# Redesigning a nanobody against a MazG domain protein

The target is a MazG nucleotide pyrophosphohydrolase domain-containing protein from Alicyclobacillus.

Target sequence: MTRQEAFQKIHEERKRQDHLHPEWHGHQHGLVVLAEEFGEVAKALYEYHQDPTADRYEELKEELVQVAAVCVRWLEHLE

Starting nanobody, numbered sequentially rather than by an antibody scheme: QVQLVESGGGLVQPGGSLRLSCAASGIRFRKAIAGWYRQAPGKQRELVARSSRNYPDVYADSVKGRFTISRDNDKSTVYLQMNSLKPEDTAVYYCNIIYQVLGEGTDSSSWGQGTQVTVSS

In silico complex, binder last:
């Protein structure tokens, strides 16, 4: 995955988040969401190491994009 | 293949209770957004309740305090507990699941076939 492809996927995930969850619920909730998504990365990486399939590799990439998009959303609400 | 099996509808008297169930298969349910919609004759389909991981449950104002959405991720099932039922709650109730397909990056949506709820004295 190139840098440009990664940023595009993060942008698309941010738009998806706005569609599904249009309201910001504050910084404490933002941290809960980030912690959960980071936990999903750890799980995906562990499962990939146990059995390195193409599907598990795709799951790892999806979880990383979601963590990055959560960080972008939180930055948007910092002033 | 995604399949949604709805159950729990029926005829009840005003003030009665029903519990709707929607069992999903063929999807990654834990991260899915699950909800219940209803459509009365001659009316548009409306959201009744919606459950998302890490976000507050959403309810239509007309059902708040009477209806409770819940989920069981181990059974891939979403529930709607309906208490203090009124004739105005009479409708076909539809399960809706919004989910991601691995590698696609966008959401897919599936609907159940509907279950009739009739509240009549």
């Amino acid at each position: 995955m190139t840098r440009q492809e990664a940023f595009q996927k993060i942008h698309e995930e941010r738009k998806r988040q706005d569609h599904l969850h249009p309201e910001w619920h504050g910084h404490q909730h933002g941290l809960v969401v980030l912690a959960e998504e980071f936990g999903e990365v750890a799980k995906a990486l562990y499962e990939y190491h146990q059995d390195p399939t193409a599907d598990r590799y795709e799951e790892l990439k999806e979880e990383l994009v979601q963590v990055a998009a959560v960080c972008v959303r939180w930055l948007e609400h910092l002033e | 293949q995604v399949q949604l099996v709805e159950s729990g509808g029926g005829l009840v008297q005003p003030g009665g209770s029903l519990r709707l169930s929607c069992a999903a298969s063929g999807i990654r349910f834990r991260k899915a957004i699950a909800g219940w919609y209803r459509q009365a004759p001659g009316k548009q389909r409306e959201l009744v309740a919606r459950s998302s991981r890490n976000y507050p449950d959403v309810y239509a104002d007309s059902v708040k305090g009477r209806f409770t959405i819940s989920r069981d991720n181990d059974k891939s099932t979403v529930y709607l507990q309906m208490n203090s039922l009124k004739p105005e709650d009479t409708a076909v109730y539809y399960c809706n699941i919004i989910y991601q397909v691995l590698g696609e990056g966008t959401d897919s949506s599936s609907w159940g076939q509907g279950t009739q709820v009739t509240v009549s004295s």

Every structure and every effect on binding described here comes from computation, not experiment.

## Round 1

Problem: If we make Arg28His, Lys31His and Tyr55Lys in the starting binder, do we lose predicted affinity?

Solution: Yes, it falls sharply. In CDR1, Arg28 forms a salt bridge with target Glu62, and Lys31 with target Glu37 and Glu63. In CDR2, Tyr55 rests against target His21, His25 and His29. The variant has no reliable pose, but mostly neutral histidines probably serve the glutamates poorly. The starting binder remains the parent, the design we keep editing until a variant beats it.

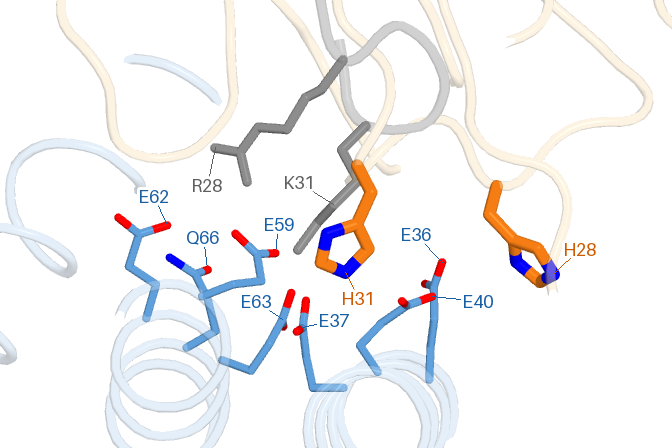
Lys31His and Arg28His, with old side chains gray, new ones orange and target residues, including Glu37, Glu62 and Glu63, blue. Dashes in these pictures mark polar contacts in a single prediction; the description keeps to bonds found in a majority of the models.

## Round 2

Problem: If the Asn54Tyr, Asp107Ile variant were made, would its modelled grip loosen?

Solution: Yes, greatly. The parent's Asn54 (CDR2) lies against target Glu36, and its Asp107 (CDR3) pairs with target Arg16. Isoleucine cannot form that salt bridge, and tyrosine may be too bulky at 54. Without a dependable pose, neither explanation can be checked.

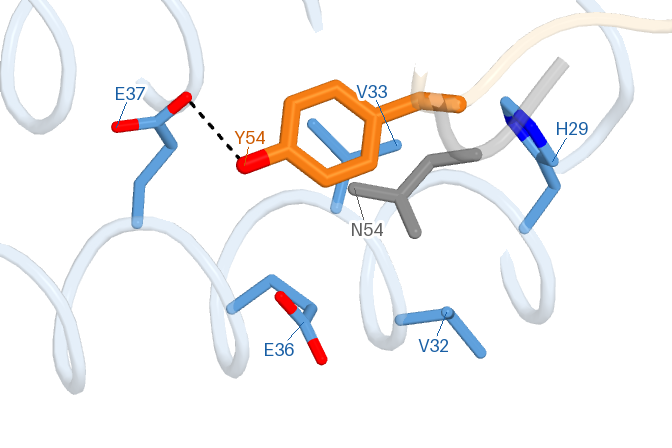
Asn54Tyr near target His29, Val33 and Glu36.

## Round 3

Problem: True or false: relative to the parent, Lys31Pro with Ser52Leu would favor predicted binding.

Solution: False; it would strongly disfavor it. Proline removes the charge behind Lys31's salt bridges and may distort CDR1. Leucine adds bulk in CDR2, where Ser52 only grazes target His21. The variant cannot be placed with confidence, and either replacement could be responsible.

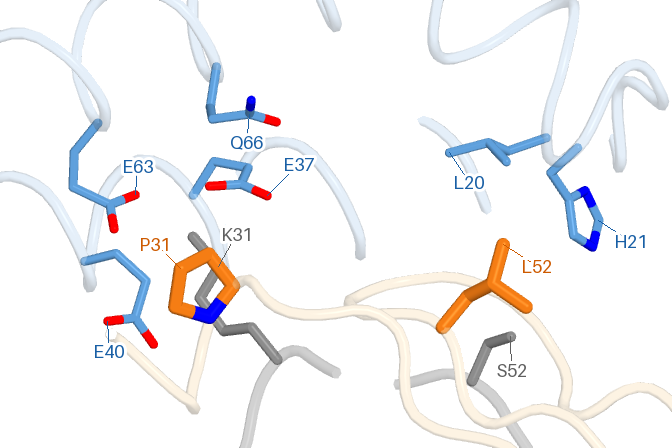
Lys31Pro and Ser52Leu with target His21, Glu37 and Glu63.

## Round 4

Problem: How does predicted binding shift, if at all, with Asn54Leu?

Solution: It shifts upward. Leu54 keeps the backbone hydrogen bond to target His29 and the contact with target Glu36, and now also meets target Val33. A nonpolar side chain suits a valine better than an amide does, which plausibly explains the gain. This variant becomes the parent.

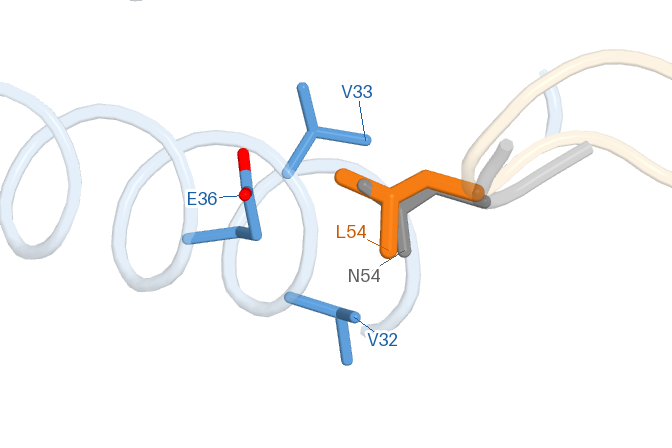
Asn54Leu beside target Val32, Val33 and Glu36.

## Round 5

Problem: If we make Gln100Arg and Val101Tyr in CDR3, do we lose predicted affinity?

Solution: No, we gain it. Gln100 hydrogen-bonds to target Arg16 and lies against it. Arg100 stays against that arginine despite their like charges and adds a salt bridge to target Glu13. Binder position 101 has no steady contact before or after. The new bridge is a plausible cause, though the pair leaves the credit unresolved. Both replacements carry forward.

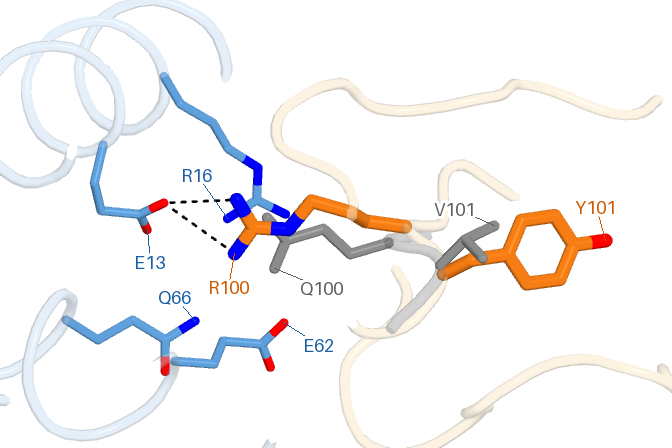
Gln100Arg and Val101Tyr with target Glu13 and Arg16.

## Round 6

Problem: Would a Val58Ile, Gly105Tyr variant be expected to lose grip on the target?

Solution: Yes, a great deal. Position 58 in CDR2 has no lasting target contact either way. In CDR3, Gly105 brushes target Arg16, whereas Tyr105 leans on target Lys9. Binder Lys31 loses a bridge to target Glu62, but the contacts do not explain so large a drop.

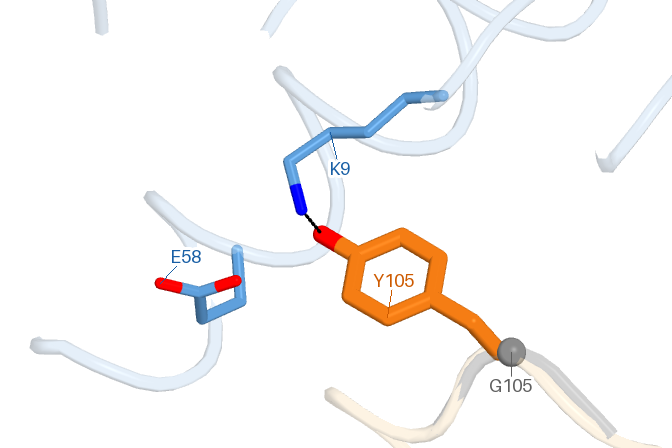
Gly105Tyr with target Lys9 and Glu58.

## Round 7

Problem: True or false: Tyr99His with Gly105Tyr would improve on the parent's computed binding.

Solution: False; it would weaken it greatly. Neither residue at CDR3 position 99 steadily touches the target, and Tyr105 again meets only target Lys9. As the replacement shared with round 6, Gly105Tyr is suspect: in this setting, one contact may not repay the loss of glycine's flexibility.

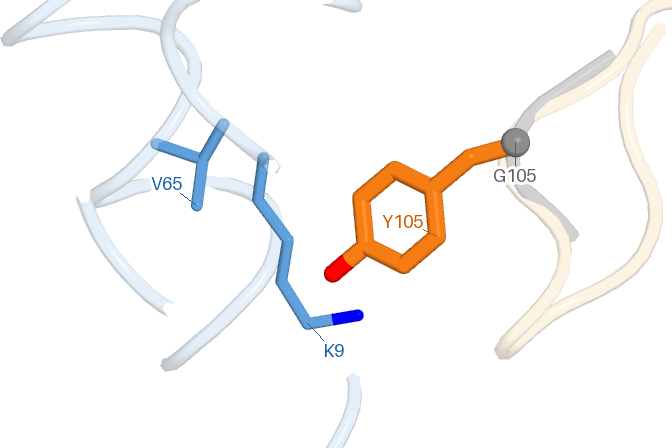
Gly105Tyr with target Lys9 and Val65.

## Round 8

Problem: Can you tell how modelled binding shifts, if at all, with Lys31Tyr and Tyr55Phe?

Solution: It shifts far downward. The parent's Lys31 bridges target Glu59, Glu62 and Glu63, an acidic cluster whose charge tyrosine cannot balance. Phe55 keeps the ring that faces the target's histidines and drops only a hydroxyl. The lost charge seems the likelier cause, although no trustworthy pose emerges.

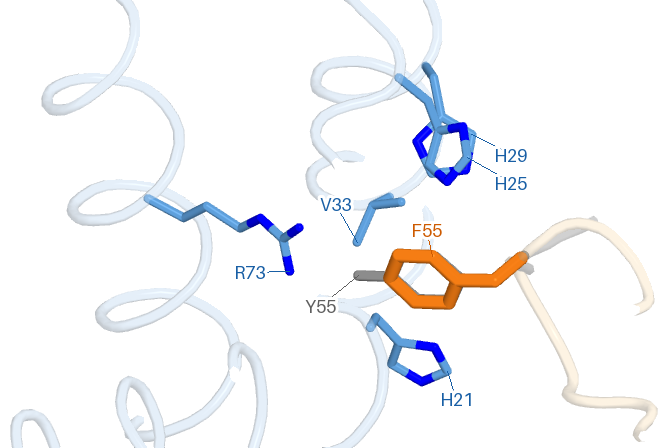
Tyr55Phe among target His21, His25 and His29.

## Round 9

Problem: If we make Glu104Arg, does predicted affinity fall?

Solution: No, it stays about the same. Glu104 in CDR3 has no steady partner, while Arg104 makes a backbone hydrogen bond to target Glu62. Its neighbors gain backbone bonds too, but binder Arg28 and Lys31 lose their bridges to that glutamate. Gains and losses may cancel, and the parent keeps Glu104.

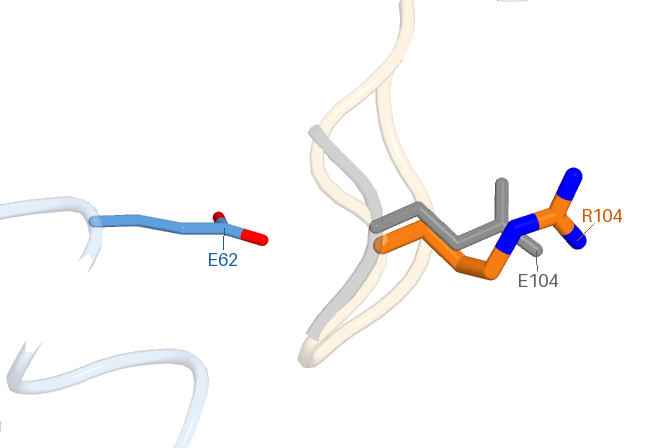
Glu104Arg near target Glu62, with the old binder laid onto the new pose.

## Round 10

Problem: If the Arg100Tyr variant were made, would its computed grip weaken?

Solution: Yes, severely. Tyrosine might still lie against target Arg16, but it cannot replace Arg100's salt bridge to target Glu13. No reliable pose remains. This single replacement shows that position 100 matters, perhaps through both charge and shape.

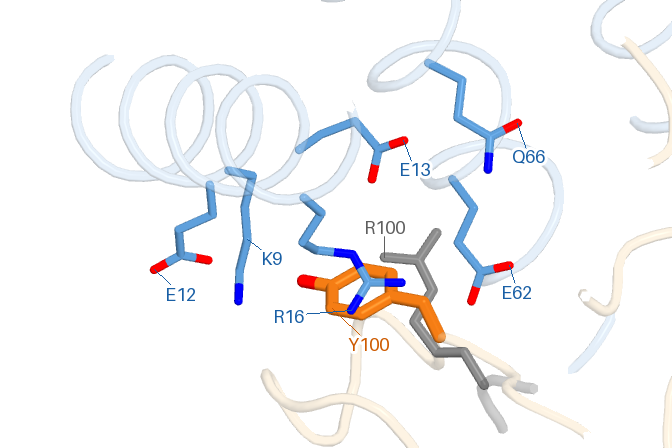
Arg100Tyr with target Glu13, Arg16 and Glu62.

## Round 11

Problem: True or false: relative to the parent, Leu102Ile would favor predicted binding.

Solution: False; it would disfavor it. Leu102 in CDR3 lies across target Asp55, Glu58 and Glu59, and Ile102 loses the Glu59 contact. Even acidic side chains offer carbon atoms for packing, and isoleucine, which branches nearer the backbone, seems to fit these less well.

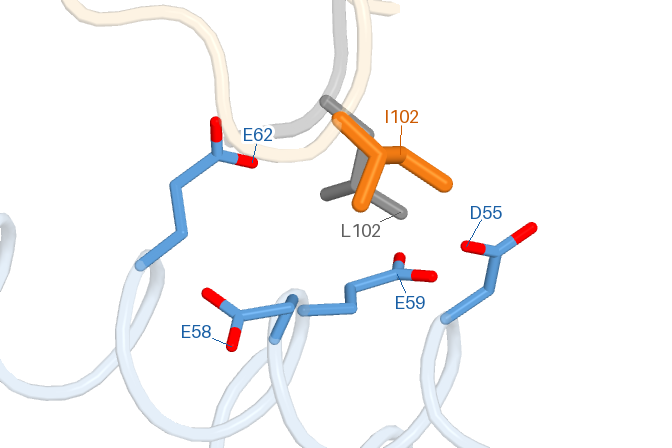
Leu102Ile against target Asp55, Glu58 and Glu59.

## Round 12

Problem: Which way, if any, does predicted binding move with Arg50Lys, Arg53Leu and Tyr55Phe in CDR2?

Solution: It moves downward. Lys50 preserves a hydrogen bond to the backbone of target Leu20, and Phe55 keeps the histidine contacts while adding target Val33. Leu53 touches target Glu36 but gives up Arg53's salt bridges to target Glu36 and Glu37. That loss is the likeliest cause, though it is not tested alone.

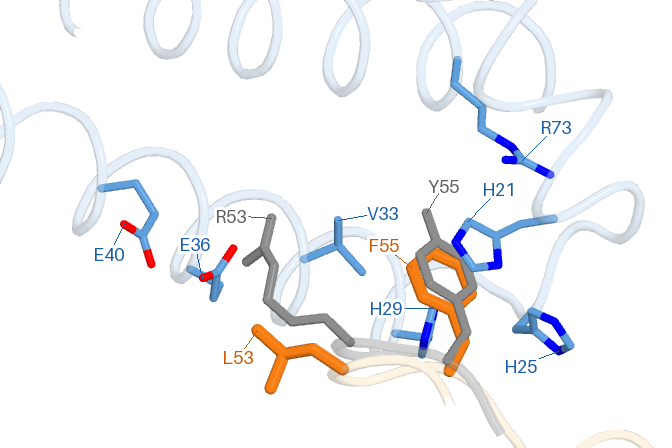
Tyr55Phe and Arg53Leu with target His25, His29, Val33 and Glu36.

## Round 13

Problem: If we make Arg28Leu, Ile33Lys and Leu102Met, do we lose modelled affinity?

Solution: Yes, it falls steeply. Leu28 cannot keep Arg28's bridges to target Glu59 and Glu62. Lys33 puts a charge in CDR1 where isoleucine meets target Leu20, and Met102 reshapes a side chain that round 11 shows to be sensitive. The pose is uncertain, and all three may contribute.

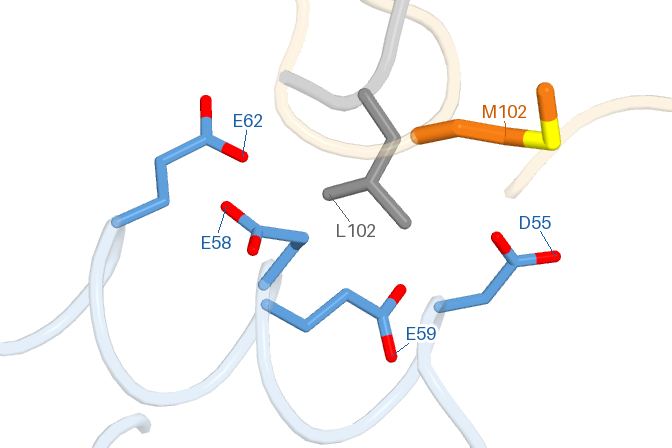
Leu102Met near target Asp55, Glu58 and Glu59.

## Round 14

Problem: Would a variant with Tyr99His, Glu104Arg and Gly105Tyr be predicted to lose grip?

Solution: No, its grip would tighten. Where Gly105 only skims target Arg16, Tyr105 now nestles against target Lys9, Lys61 and Glu62 and hydrogen-bonds to target Glu58. Long side chains like these give a ring a surface to lie on. His99 has no steady contact, and Arg104 hardly reaches target Glu62.

Yet Glu104Arg is all that separates this variant from the heavy loss of round 7, and alone it changes little. The replacements therefore appear to cooperate: reversing the charge at 104 may let the loop settle on this acidic surface and seat the tyrosine. All three join the parent.

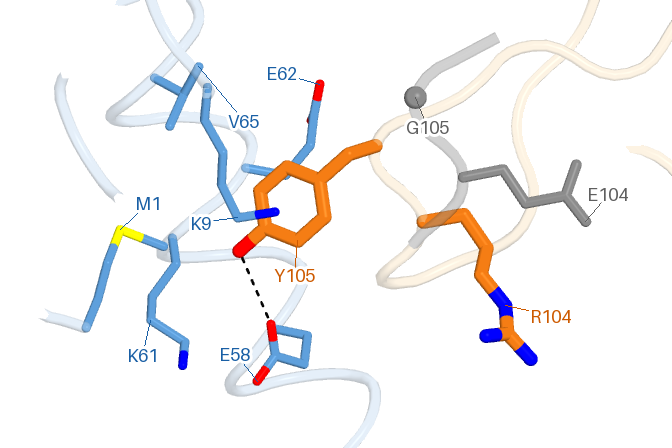
Gly105Tyr and Glu104Arg with target Lys9, Glu58, Lys61 and Glu62.

## Round 15

Problem: True or false: Lys31His would strengthen the parent's computed binding.

Solution: False; it would weaken it. His31 stays against target Glu40 and adds a hydrogen bond to it, but Lys31's salt bridge to target Glu63 disappears. Lysine's length and charge seem to be worth more than the new bond.

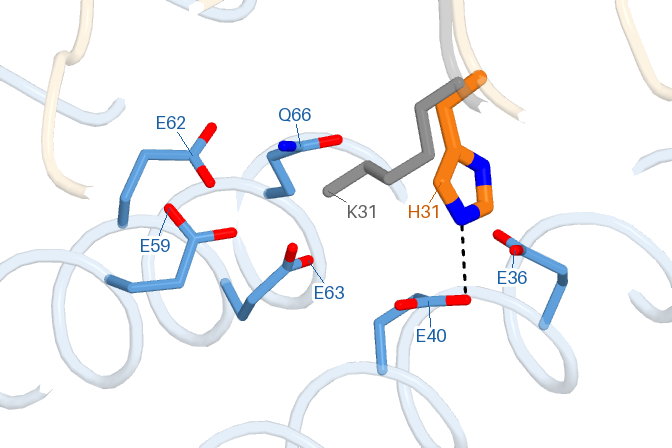
Lys31His near target Glu40 and Glu63.

## Round 16

Problem: How does expected binding shift, if at all, with Lys31Tyr and Tyr105Asn?

Solution: It shifts sharply downward. Tyr31 hydrogen-bonds to target Lys43 but forfeits the bridge to target Glu63. The smaller Asn105 merely grazes target Lys9 and Glu62, losing the ring's packing and the bond to target Glu58. Both losses probably matter.

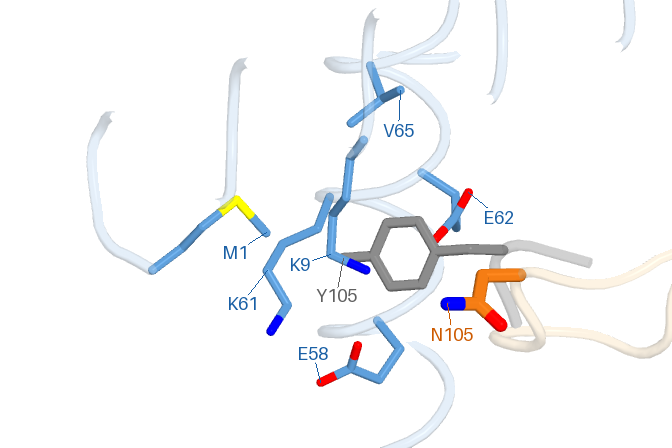
Tyr105Asn with target Lys9, Glu58, Lys61 and Glu62.

## Round 17

Problem: If we make Arg53Asp, Ile98Pro and Gly103Thr, do we lose predicted affinity?

Solution: Yes, by a wide margin. Asp53 would bring a negative charge to target Glu36 and Glu40, which Arg53 bridges. In CDR3, Ile98 lightly touches target Leu20, and Gly103's backbone bonds to target Glu59; proline and threonine could both distort that loop. With no credible pose, these remain inferences.

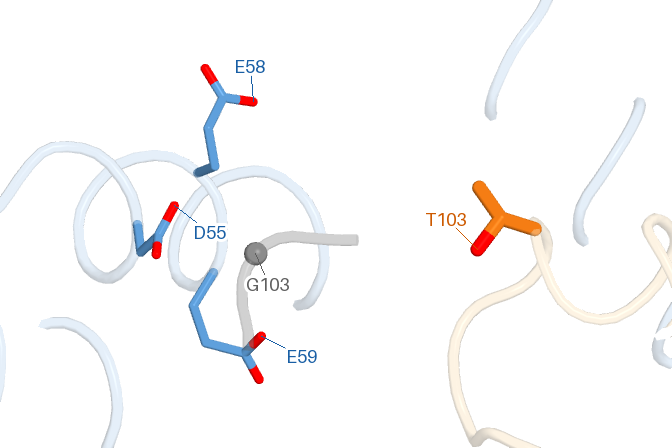
Gly103Thr near target Asp55, Glu58 and Glu59, with the variant laid onto the earlier design's pose.

## Round 18

Problem: If the Lys31Tyr, Tyr55Ile, Tyr105Ser variant were made, would its modelled grip loosen?

Solution: Yes, greatly. The binder gives up the charge facing target Glu63, the ring among the target's histidines, and the ring against target Lys9 and Lys61. The variant cannot be placed reliably, and the three effects cannot be separated.

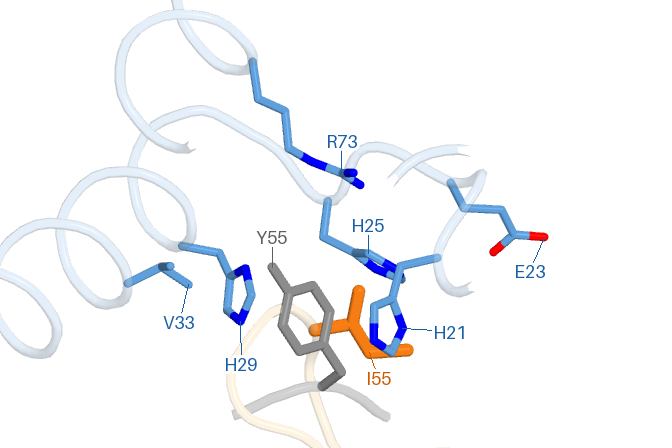
Tyr55Ile with target His21, His25, His29 and Val33.

## Round 19

Problem: Can you tell how predicted binding changes, if at all, with Leu102His?

Solution: It drops steeply. His102 hydrogen-bonds to target Glu59 but loses leucine's packing against target Asp55 and Glu59, and binder Gly103 loses its backbone bond to that glutamate. Together with round 11, this suggests that leucine's fit matters more here than a polar partner for the acids.

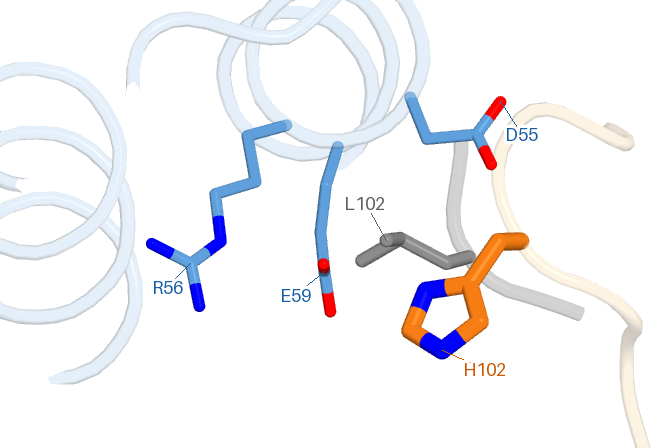
Leu102His with target Asp55, Arg56 and Glu59.

## What this target wants from a binder

The best design comes from round 14 and carries Asn54Leu, Tyr99His, Gln100Arg, Val101Tyr, Glu104Arg and Gly105Tyr. It is predicted to bind far better than the start, with moderate confidence in the modelled interface.

Final sequence: QVQLVESGGGLVQPGGSLRLSCAASGIRFRKAIAGWYRQAPGKQRELVARSSRLYPDVYADSVKGRFTISRDNDKSTVYLQMNSLKPEDTAVYYCNIIHRYLGRYTDSSSWGQGTQVTVSS

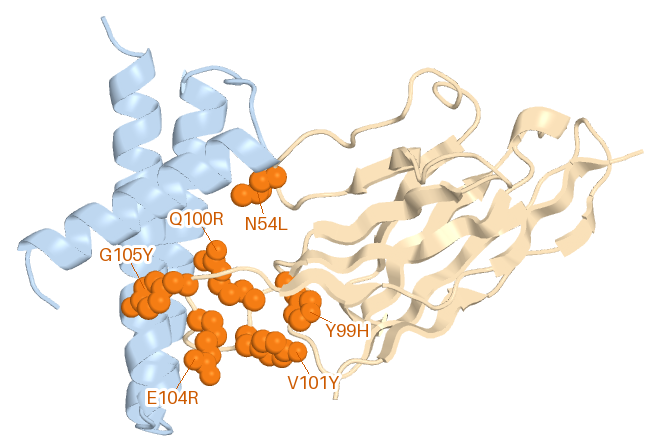
The whole final complex, with the target pale blue, the binder pale orange and side chains that differ from the start as orange spheres.

The predictions favor long, positive side chains facing the target's glutamates: binder Lys31 for target Glu63, Arg53 for Glu36 and Glu40, and Arg100 for Glu13 and Glu62. Single replacements support this at 31 and 100. Binder Arg28 and Arg30 add bridges to target Glu59 and Glu40, while binder Asp107 pairs with target Arg16.

They also favor closely fitted packing: leucine at binder position 54 against target Val33, an aromatic ring at 55 among the target's histidines, and leucine at 102 against target Asp55 and Glu59. Tyrosine at binder position 105 is favored only in the variant that also carries Arg104.

The predictions argue against removing the binder's charge at 31 or 100 and against swapping Leu102 even for its isomer. Less directly, they discourage losing Arg53, shrinking the rings at 55 and 105, and putting proline into the binding loops.